Student: The target is a bacterial mycothiol-dependent maleylpyruvate isomerase metal-binding domain-containing protein, or possibly one domain of it.

Its sequence is: MKDRKNAVLAAIDDNWRQFRNSLDKLVSEDMSKPGVLGDQSVTDIVGHITSWEWELVTSLDRGAIEPVGNVDQFNEREKERKSETEPRKIVEDMDQVHRSLRDQLAKAPSAYFEPFDPFRELIDSSTVLHYQEHGSEIRIWAAKNSHSPSNP

The starting design, a 67-residue minibinder, is: SLTEEQKKEIVEKKRKYFDQWENTDDEEVKEKAEAEMRKLRYRAFGPGDVQMIYAITAEKLEELLNQ

Predicted starting complex, target first:
Amino acid sequence: MKDRKNAVLAAIDDNWRQFRNSLDKLVSEDMSKPGVLGDQSVTDIVGHITSWEWELVTSLDRGAIEPVGNVDQFNEREKERKSETEPRKIVEDMDQVHRSLRDQLAKAPSAYFEPFDPFRELIDSSTVLHYQEHGSEIRIWAAKNSHSPSNP
Amino acid sequence: SLTEEQKKEIVEKKRKYFDQWENTDDEEVKEKAEAEMRKLRYRAFGPGDVQMIYAITAEKLEELLNQ
Repeated sequence: MKDRKNAVLAAIDDNWRQFRNSLDKLVSEDMSKPGVLGDQSVTDIVGHITSWEWELVTSLDRGAIEPVGNVDQFNEREKERKSETEPRKIVEDMDQVHRSLRDQLAKAPSAYFEPFDPFRELIDSSTVLHYQEHGSEIRIWAAKNSHSPSNP
Repeated sequence: SLTEEQKKEIVEKKRKYFDQWENTDDEEVKEKAEAEMRKLRYRAFGPGDVQMIYAITAEKLEELLNQ
């Protein structure tokens, strides 16, 4: 049985779980340390993924994709807007937005999951590809921090 | 931002994977080509510039990259 929507949703769920697991292994003090990706901290990366998941949520709700304008400027504005938010709140917002996204994806037309649909590109780039790229960055950084003497 | 060499590489790979996708009946080969093309789009534009995902062919992708 080939249900492309169900296969894509399963891939999203699996990759989300892996990304979320990379965060659950960090102590709170590590969340704001710069240098995970360039100057960015884990908190910055979480906020970045959340902003793009929210863009996907609103696009799905509208049934239409509207560009954010200059992508680098959007990313910088979002980082600045979130710069004074506590890391626990950043992660809490991520979880809340992801639940909203998953609800919207479940309701979305199956056509949005076809390989050349504009929504399929936004879905993949805001979920699976995002989680894989940034999950890898976080895990590599965390491995360097997990060399404490208490960890044989 | 992408260099001219990186743009050429992306366009060439897009042409290759689209040809593979178009010229096979093997669903596993089709799915791999589709995934590779999505990764190329992600390299080229990142999240958020979804208007360029209309770049179905290598020629259209090249046109959009050179705007």

Where on the target does it sit?

Tutor: Mainly along the target's stretch from P115 to E133, which offers nonpolar surfaces at F116, P118 and L129 and acidic groups at E121, D124 and E133. The binder meets it with its first two helices and the loop that follows. All structures and effects on binding here are computed, and none has been tested experimentally.

Student: Let's call the best design so far the parent sequence. If S1M+Y42H were made in the starting binder, would binding suffer?

Tutor: No, predicted binding would actually improve. In helix 2, Y42 lies against the target's S125, L129, H130 and E133 and hydrogen-bonds to E133. The smaller H42 keeps that bond and adds one to S125, plausibly because its ring has two nitrogens to offer. The binder's M52 also gains contact with target L122. Position 1 has no lasting contact either way, so histidine is the likelier cause, though it isn't tested alone. Both mutations carry forward.

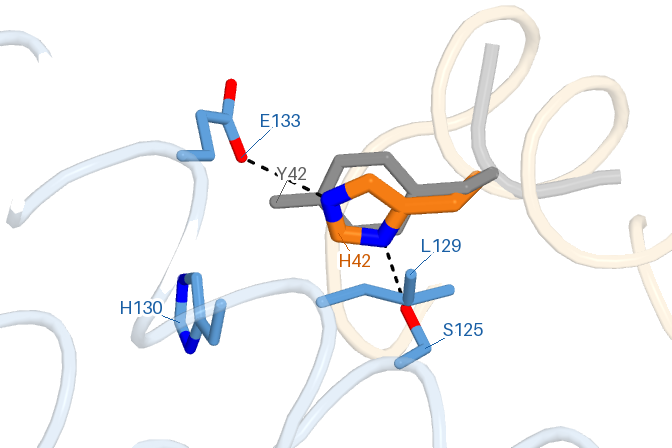
Y42H with target S125, L129, H130 and E133, showing the old side chain in gray, the new one in orange and target residues in blue. Throughout, dashed lines are the polar contacts of just the one model drawn; the text counts only contacts that most of the models share.

Student: Choose one label for G46S: beneficial, detrimental, or neutral.

Tutor: Detrimental, and strongly so in the prediction. The binder's G46 only grazes target S125, yet the mutant has no reliable placement on the target. Glycine allows backbone shapes that other residues resist, and this loop may need one. G46 stays.

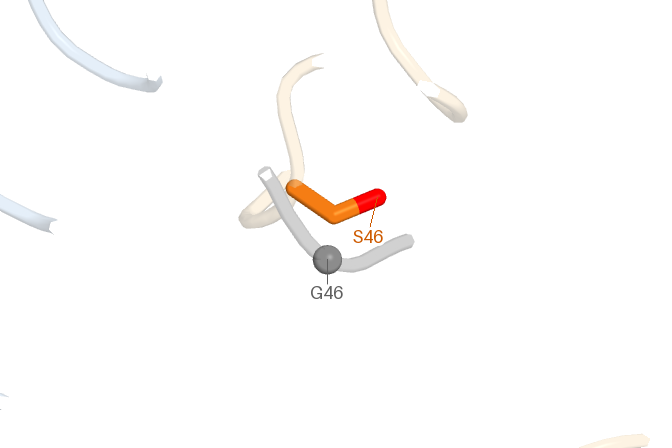
G46S, with no target residue close enough to be drawn.

Student: Does P47S compromise binding relative to the parent sequence?

Tutor: Yes, it is predicted to compromise it severely. The binder's P47 rests against target H130, and with serine no convincing complex emerges. Losing proline probably removes both a nonpolar surface and a restraint on the loop, so P47 stays.

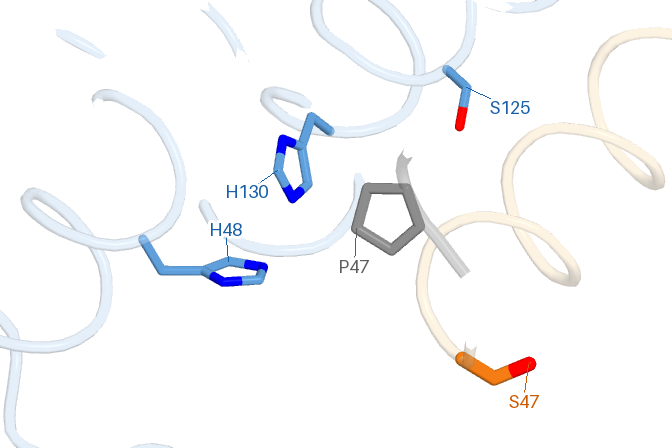
P47S laid onto the earlier design's pose, with target H48, S125 and H130.

Student: True or false: compared with the parent sequence, K39H+H42I changes binding very little.

Tutor: False; modelled binding deteriorates sharply, and the binder's position becomes uncertain. K39 only brushes target L129, but H42 hydrogen-bonds to target S125 and E133, which isoleucine's side chain cannot do. That loss is a reasonable suspect, although K39H may contribute. Neither is kept.

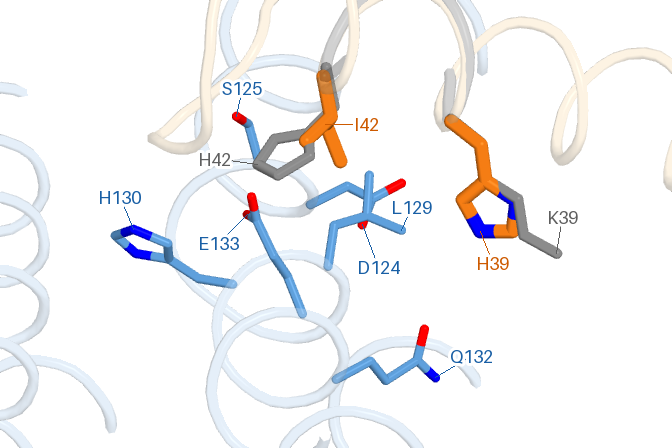
H42I and K39H laid onto the earlier design's pose, with target D124, S125, L129, H130, Q132 and E133.

Student: Would D49N+K60E make the binder better?

Tutor: Probably, yes; the prediction improves. In the binder's loop, D49 touches target V71, whereas N49 meets P67 and hydrogen-bonds to the backbone of V68 and G69. An amide can donate hydrogen bonds as well as accept them, which may suit this backbone better than a carboxylate. The binder's V50 shifts from target P67 to I65 and P118, while its R41 loses a salt bridge to target E121. Position 60, in helix 3, makes no regular contact. Both mutations join the parent sequence.

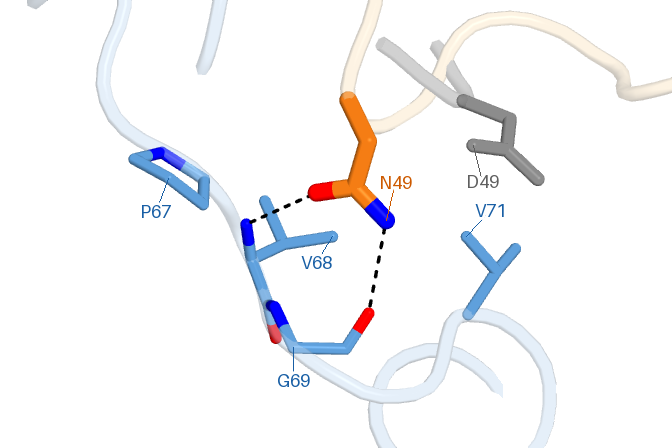
D49N with target P67, V68, G69 and V71.

Student: If W21F+H42S were made, would binding suffer?

Tutor: Yes, it would be expected to suffer badly, with no dependable bound arrangement. The binder's W21, in helix 1, leans on target F116, and phenylalanine offers less surface. Serine at 42 is probably too short to span target S125 and E133 as histidine does. Either loss could be responsible, and both mutations are dropped.

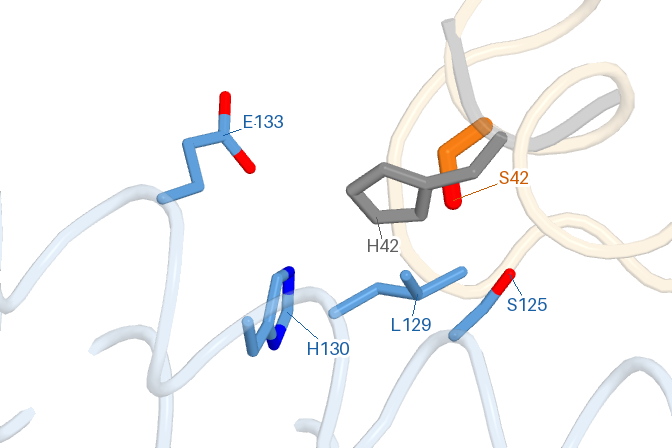
H42S laid onto the earlier design's pose, with target S125, L129, H130 and E133.

Student: Is R38K+Q51R+Y54K beneficial, detrimental, or neutral?

Tutor: Detrimental, by a wide predicted margin. In the parent sequence, R38 forms a salt bridge with target D124 despite the nearby positive R120. Q51 touches target I65 and P118, and Y54 covers F116, P118 and E121 while hydrogen-bonding to the F116 backbone. The mutant has no clear docking position. Putting two positive side chains against a largely nonpolar patch may be costly, but the three effects can't be separated. None is retained.

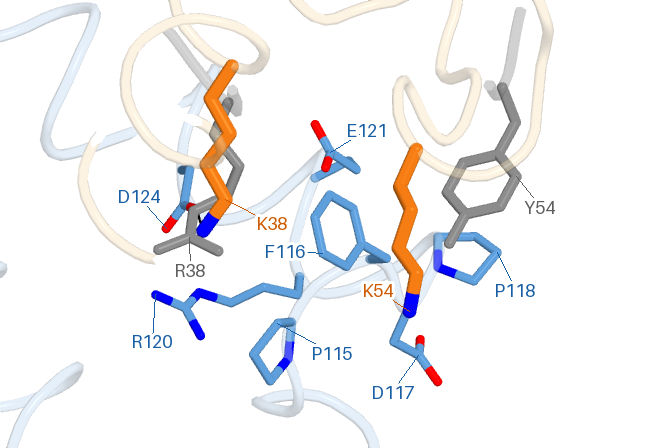
R38K and Y54K with target P115, F116, D117, P118, R120, E121 and D124.

Student: Does L64I compromise binding relative to the parent sequence?

Tutor: Yes, computed binding is far worse. Neither residue at this helix 3 position holds a contact with the target. Elsewhere, the binder's K39, Q51 and M52 lose touch with target L129, I65 and P67, respectively. The effect seems indirect, and the contacts don't reveal its cause. The parent sequence stands.

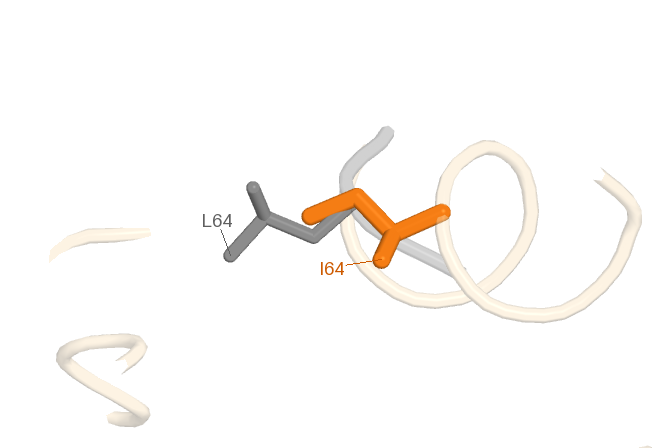
L64I, with no target residue near enough to show.

Student: True or false: N49D changes binding very little.

Tutor: False; predicted binding deteriorates greatly, leaving no trustworthy complex. This reversal isolates position 49, supporting the idea that the amide's bonds to the backbone of target V68 and G69 matter. Aspartate does allow a complex in the earlier designs with K60, so the size of the penalty seems to depend on context. N49 remains.

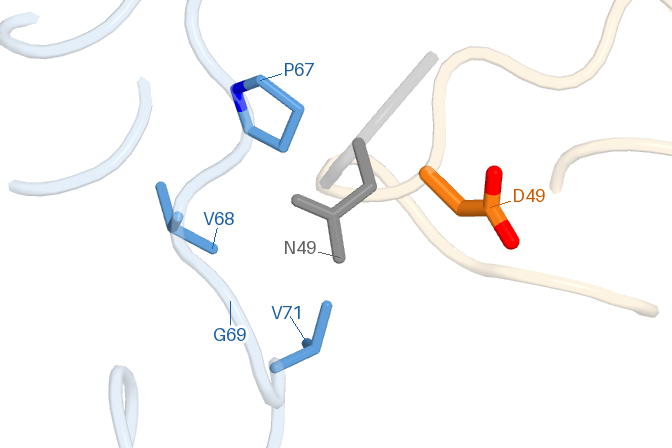
N49D with target P67, V68, G69 and V71.

Student: Would I53Y make the binder better?

Tutor: Probably, yes; modelled binding improves. Although I53 touches target P118 and E121 in the starting design, it has no persistent contact in the parent sequence, and neither does Y53. The binder's Q51 gains a hydrogen bond to the backbone of target I65, while its E34 loses a salt bridge to target R4. Tyrosine may help by adjusting the loop's shape. It carries forward.

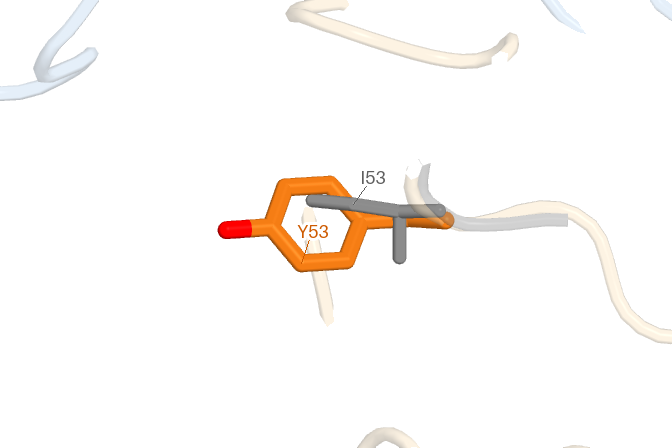
I53Y, with no target residue within drawing distance.

Student: If E31S+E34V+R38L were made, would binding suffer?

Tutor: Yes, heavily, according to the prediction, and the mutant can't be placed with confidence. All three sit in helix 2. E31 has no steady partner in the parent sequence, E34 touches target P115, and R38 pairs with target D124. Leucine removes any repulsion from target R120 but also gives up that salt bridge, and serine and valine may weaken the helix. No single cause is isolated, and the set is discarded.

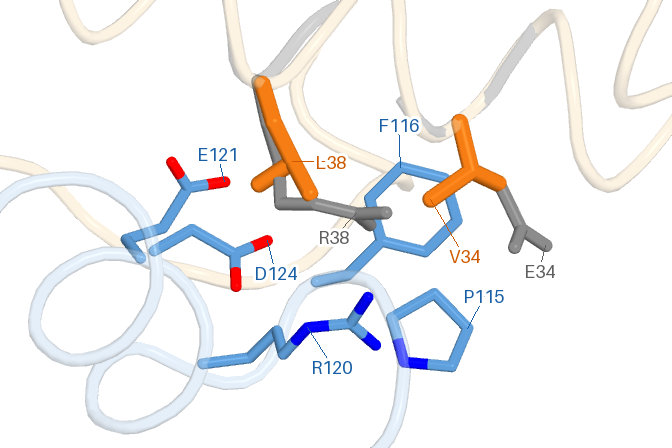
R38L and E34V laid onto the earlier design's pose, with target P115, F116, R120, E121 and D124.

Student: Choose one label for K32R: beneficial, detrimental, or neutral.

Tutor: Neutral; predicted binding is about the same. The swap preserves a positive charge at a helix 2 position where neither residue engages the target. The bond from the binder's Q51 to the backbone of target I65 disappears at little apparent cost. The parent sequence keeps K32.

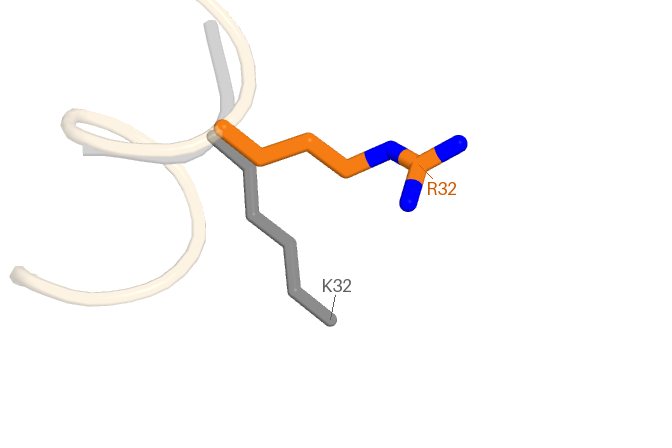
K32R, with no target residue close enough to appear.

Student: Does I56L compromise binding?

Tutor: No, it's a predicted improvement. In the binder's loop, I56 no longer has its initial contact with target F116, and L56 has no steady contact either. Elsewhere, the binder's R41 regains its salt bridge to target E121, Q51 meets target P67, and Y54 meets target D117. However, Q51 and Y54 lose their hydrogen bonds to the target backbone, and R38 leaves target E121. The loop may simply settle more favorably overall. L56 is adopted.

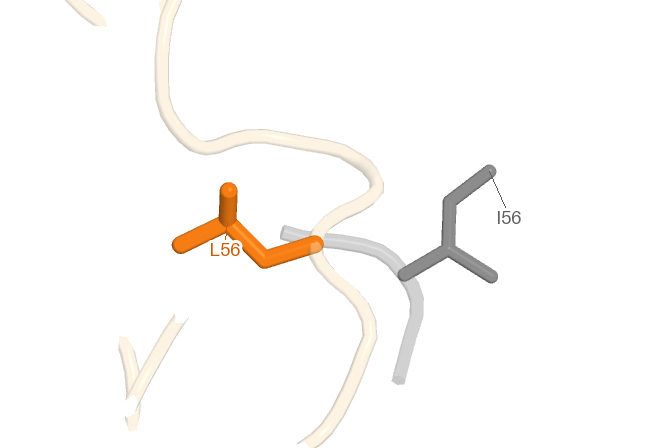
I56L, with the old binder laid onto the new pose and no target residue near enough to draw.

Student: True or false: compared with the parent sequence, H42Q changes binding very little.

Tutor: False; computed binding falls steeply, with no well-defined complex. H42 bonds to target S125 and E133 while lying against S125, L129 and H130. Glutamine can hydrogen-bond too, so polarity alone seems insufficient. Both tyrosine and histidine support a complex, suggesting that this spot favors a rigid ring bearing polar groups. H42 stays.

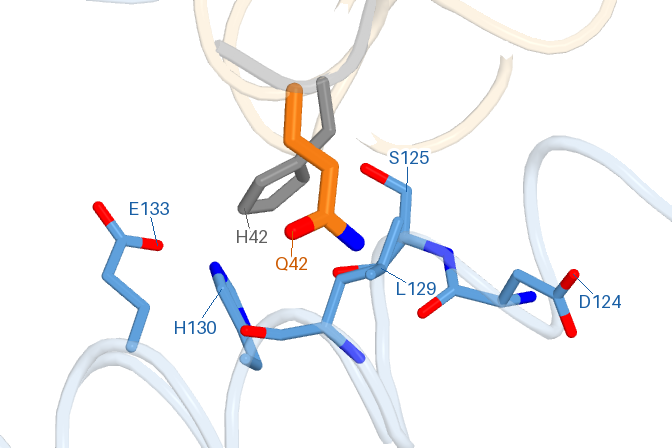
H42Q laid onto the earlier design's pose, with target D124, S125, L129, H130 and E133.

Student: Would K14Y+M52S+L64I make the binder better?

Tutor: Probably, yes; it is predicted to bind better. These positions lie in helix 1, the loop and helix 3, and none consistently touches the target in parent or mutant. The binder's Q51 moves from target P67 to I65, bonding to its backbone, A55 reaches target F116, and H42 loses contact with target H130. All three mutations carry forward. L64I alone is very unfavorable in an earlier parent sequence, so either its effect depends on context or the others outweigh it.

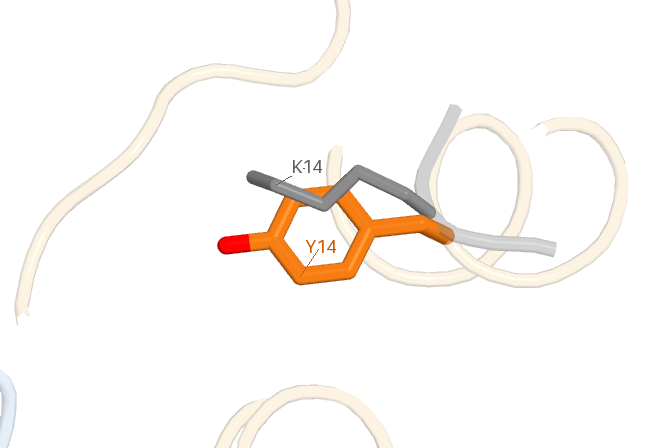
K14Y, with no target residue close enough to be shown.

Student: If M1Y+R41K were made, would binding suffer?

Tutor: Yes, predicted binding would suffer greatly. M1 has no regular contact, and Y1 merely skims target D72. In helix 2, K41 keeps the salt bridge to target E121 but lacks arginine's packing against it. The binder's Q51 loses its bond to target I65 and A55 leaves target F116, although K39 gains target L129. Arginine's broad, flat end may matter beyond its charge, but M1Y can't be excluded. Neither is kept.

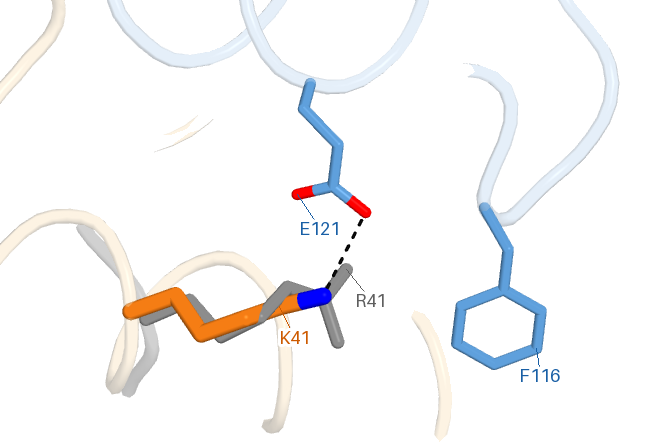
R41K with target F116 and E121.

Student: Which label fits P47W: beneficial, detrimental, or neutral?

Tutor: Detrimental, with a large predicted loss and no credible docking position. The binder's P47 nestles against target W52, S125 and H130. Tryptophan is probably too bulky, and since small serine also fares poorly, proline's particular shape and stiffness seem to count. P47 is retained.

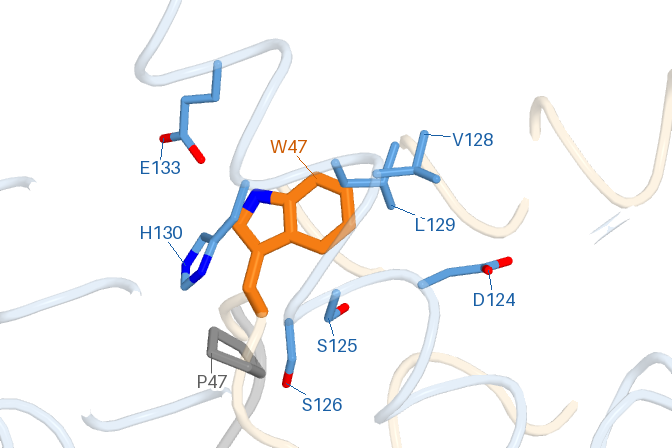
P47W laid onto the earlier design's pose, with target D124, S125, S126, V128, L129, H130 and E133.

Student: Which design is best overall?

Tutor: The one carrying S1M+K14Y+Y42H+D49N+M52S+I53Y+I56L+K60E+L64I. Its predicted binding is far better than the starting design's, and its interface is modelled with confidence.

Its sequence is: MLTEEQKKEIVEKYRKYFDQWENTDDEEVKEKAEAEMRKLRHRAFGPGNVQSYYALTAEELEEILNQ

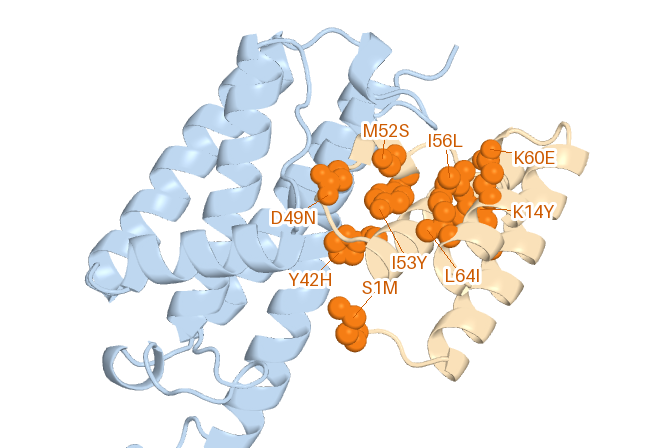
The whole final complex, with the target in pale blue, the binder in pale orange and side chains that differ from the start as orange spheres.

Student: So what does this target want from a binder?

Tutor: The predictions favor histidine at binder position 42, bridging target S125 and E133, and asparagine at 49, bonding to the backbone of target V68 and G69. Between them, they favor glycine at 46 and proline at 47. Single mutations support all four choices.

The modelled interface also surrounds target F116 with the binder's W21, M37, Y54 and A55, and sets V50 against target I65, P118 and L122, suggesting a need for aromatic or nonpolar side chains there. The binder's R38, R41 and E31 pair with the opposite charges of target D124, E121 and K2, and Q51 bonds to the backbone of target I65, though none of these is tested alone.

Positions without direct contact, such as 53 and 56, can still bring predicted gains. What the predictions discourage is replacing the polar ring at 42 with a ringless side chain, restoring the negative charge at 49, disturbing the glycine and proline pair, or making combined changes that strip away the interface arginines and large aromatic side chains.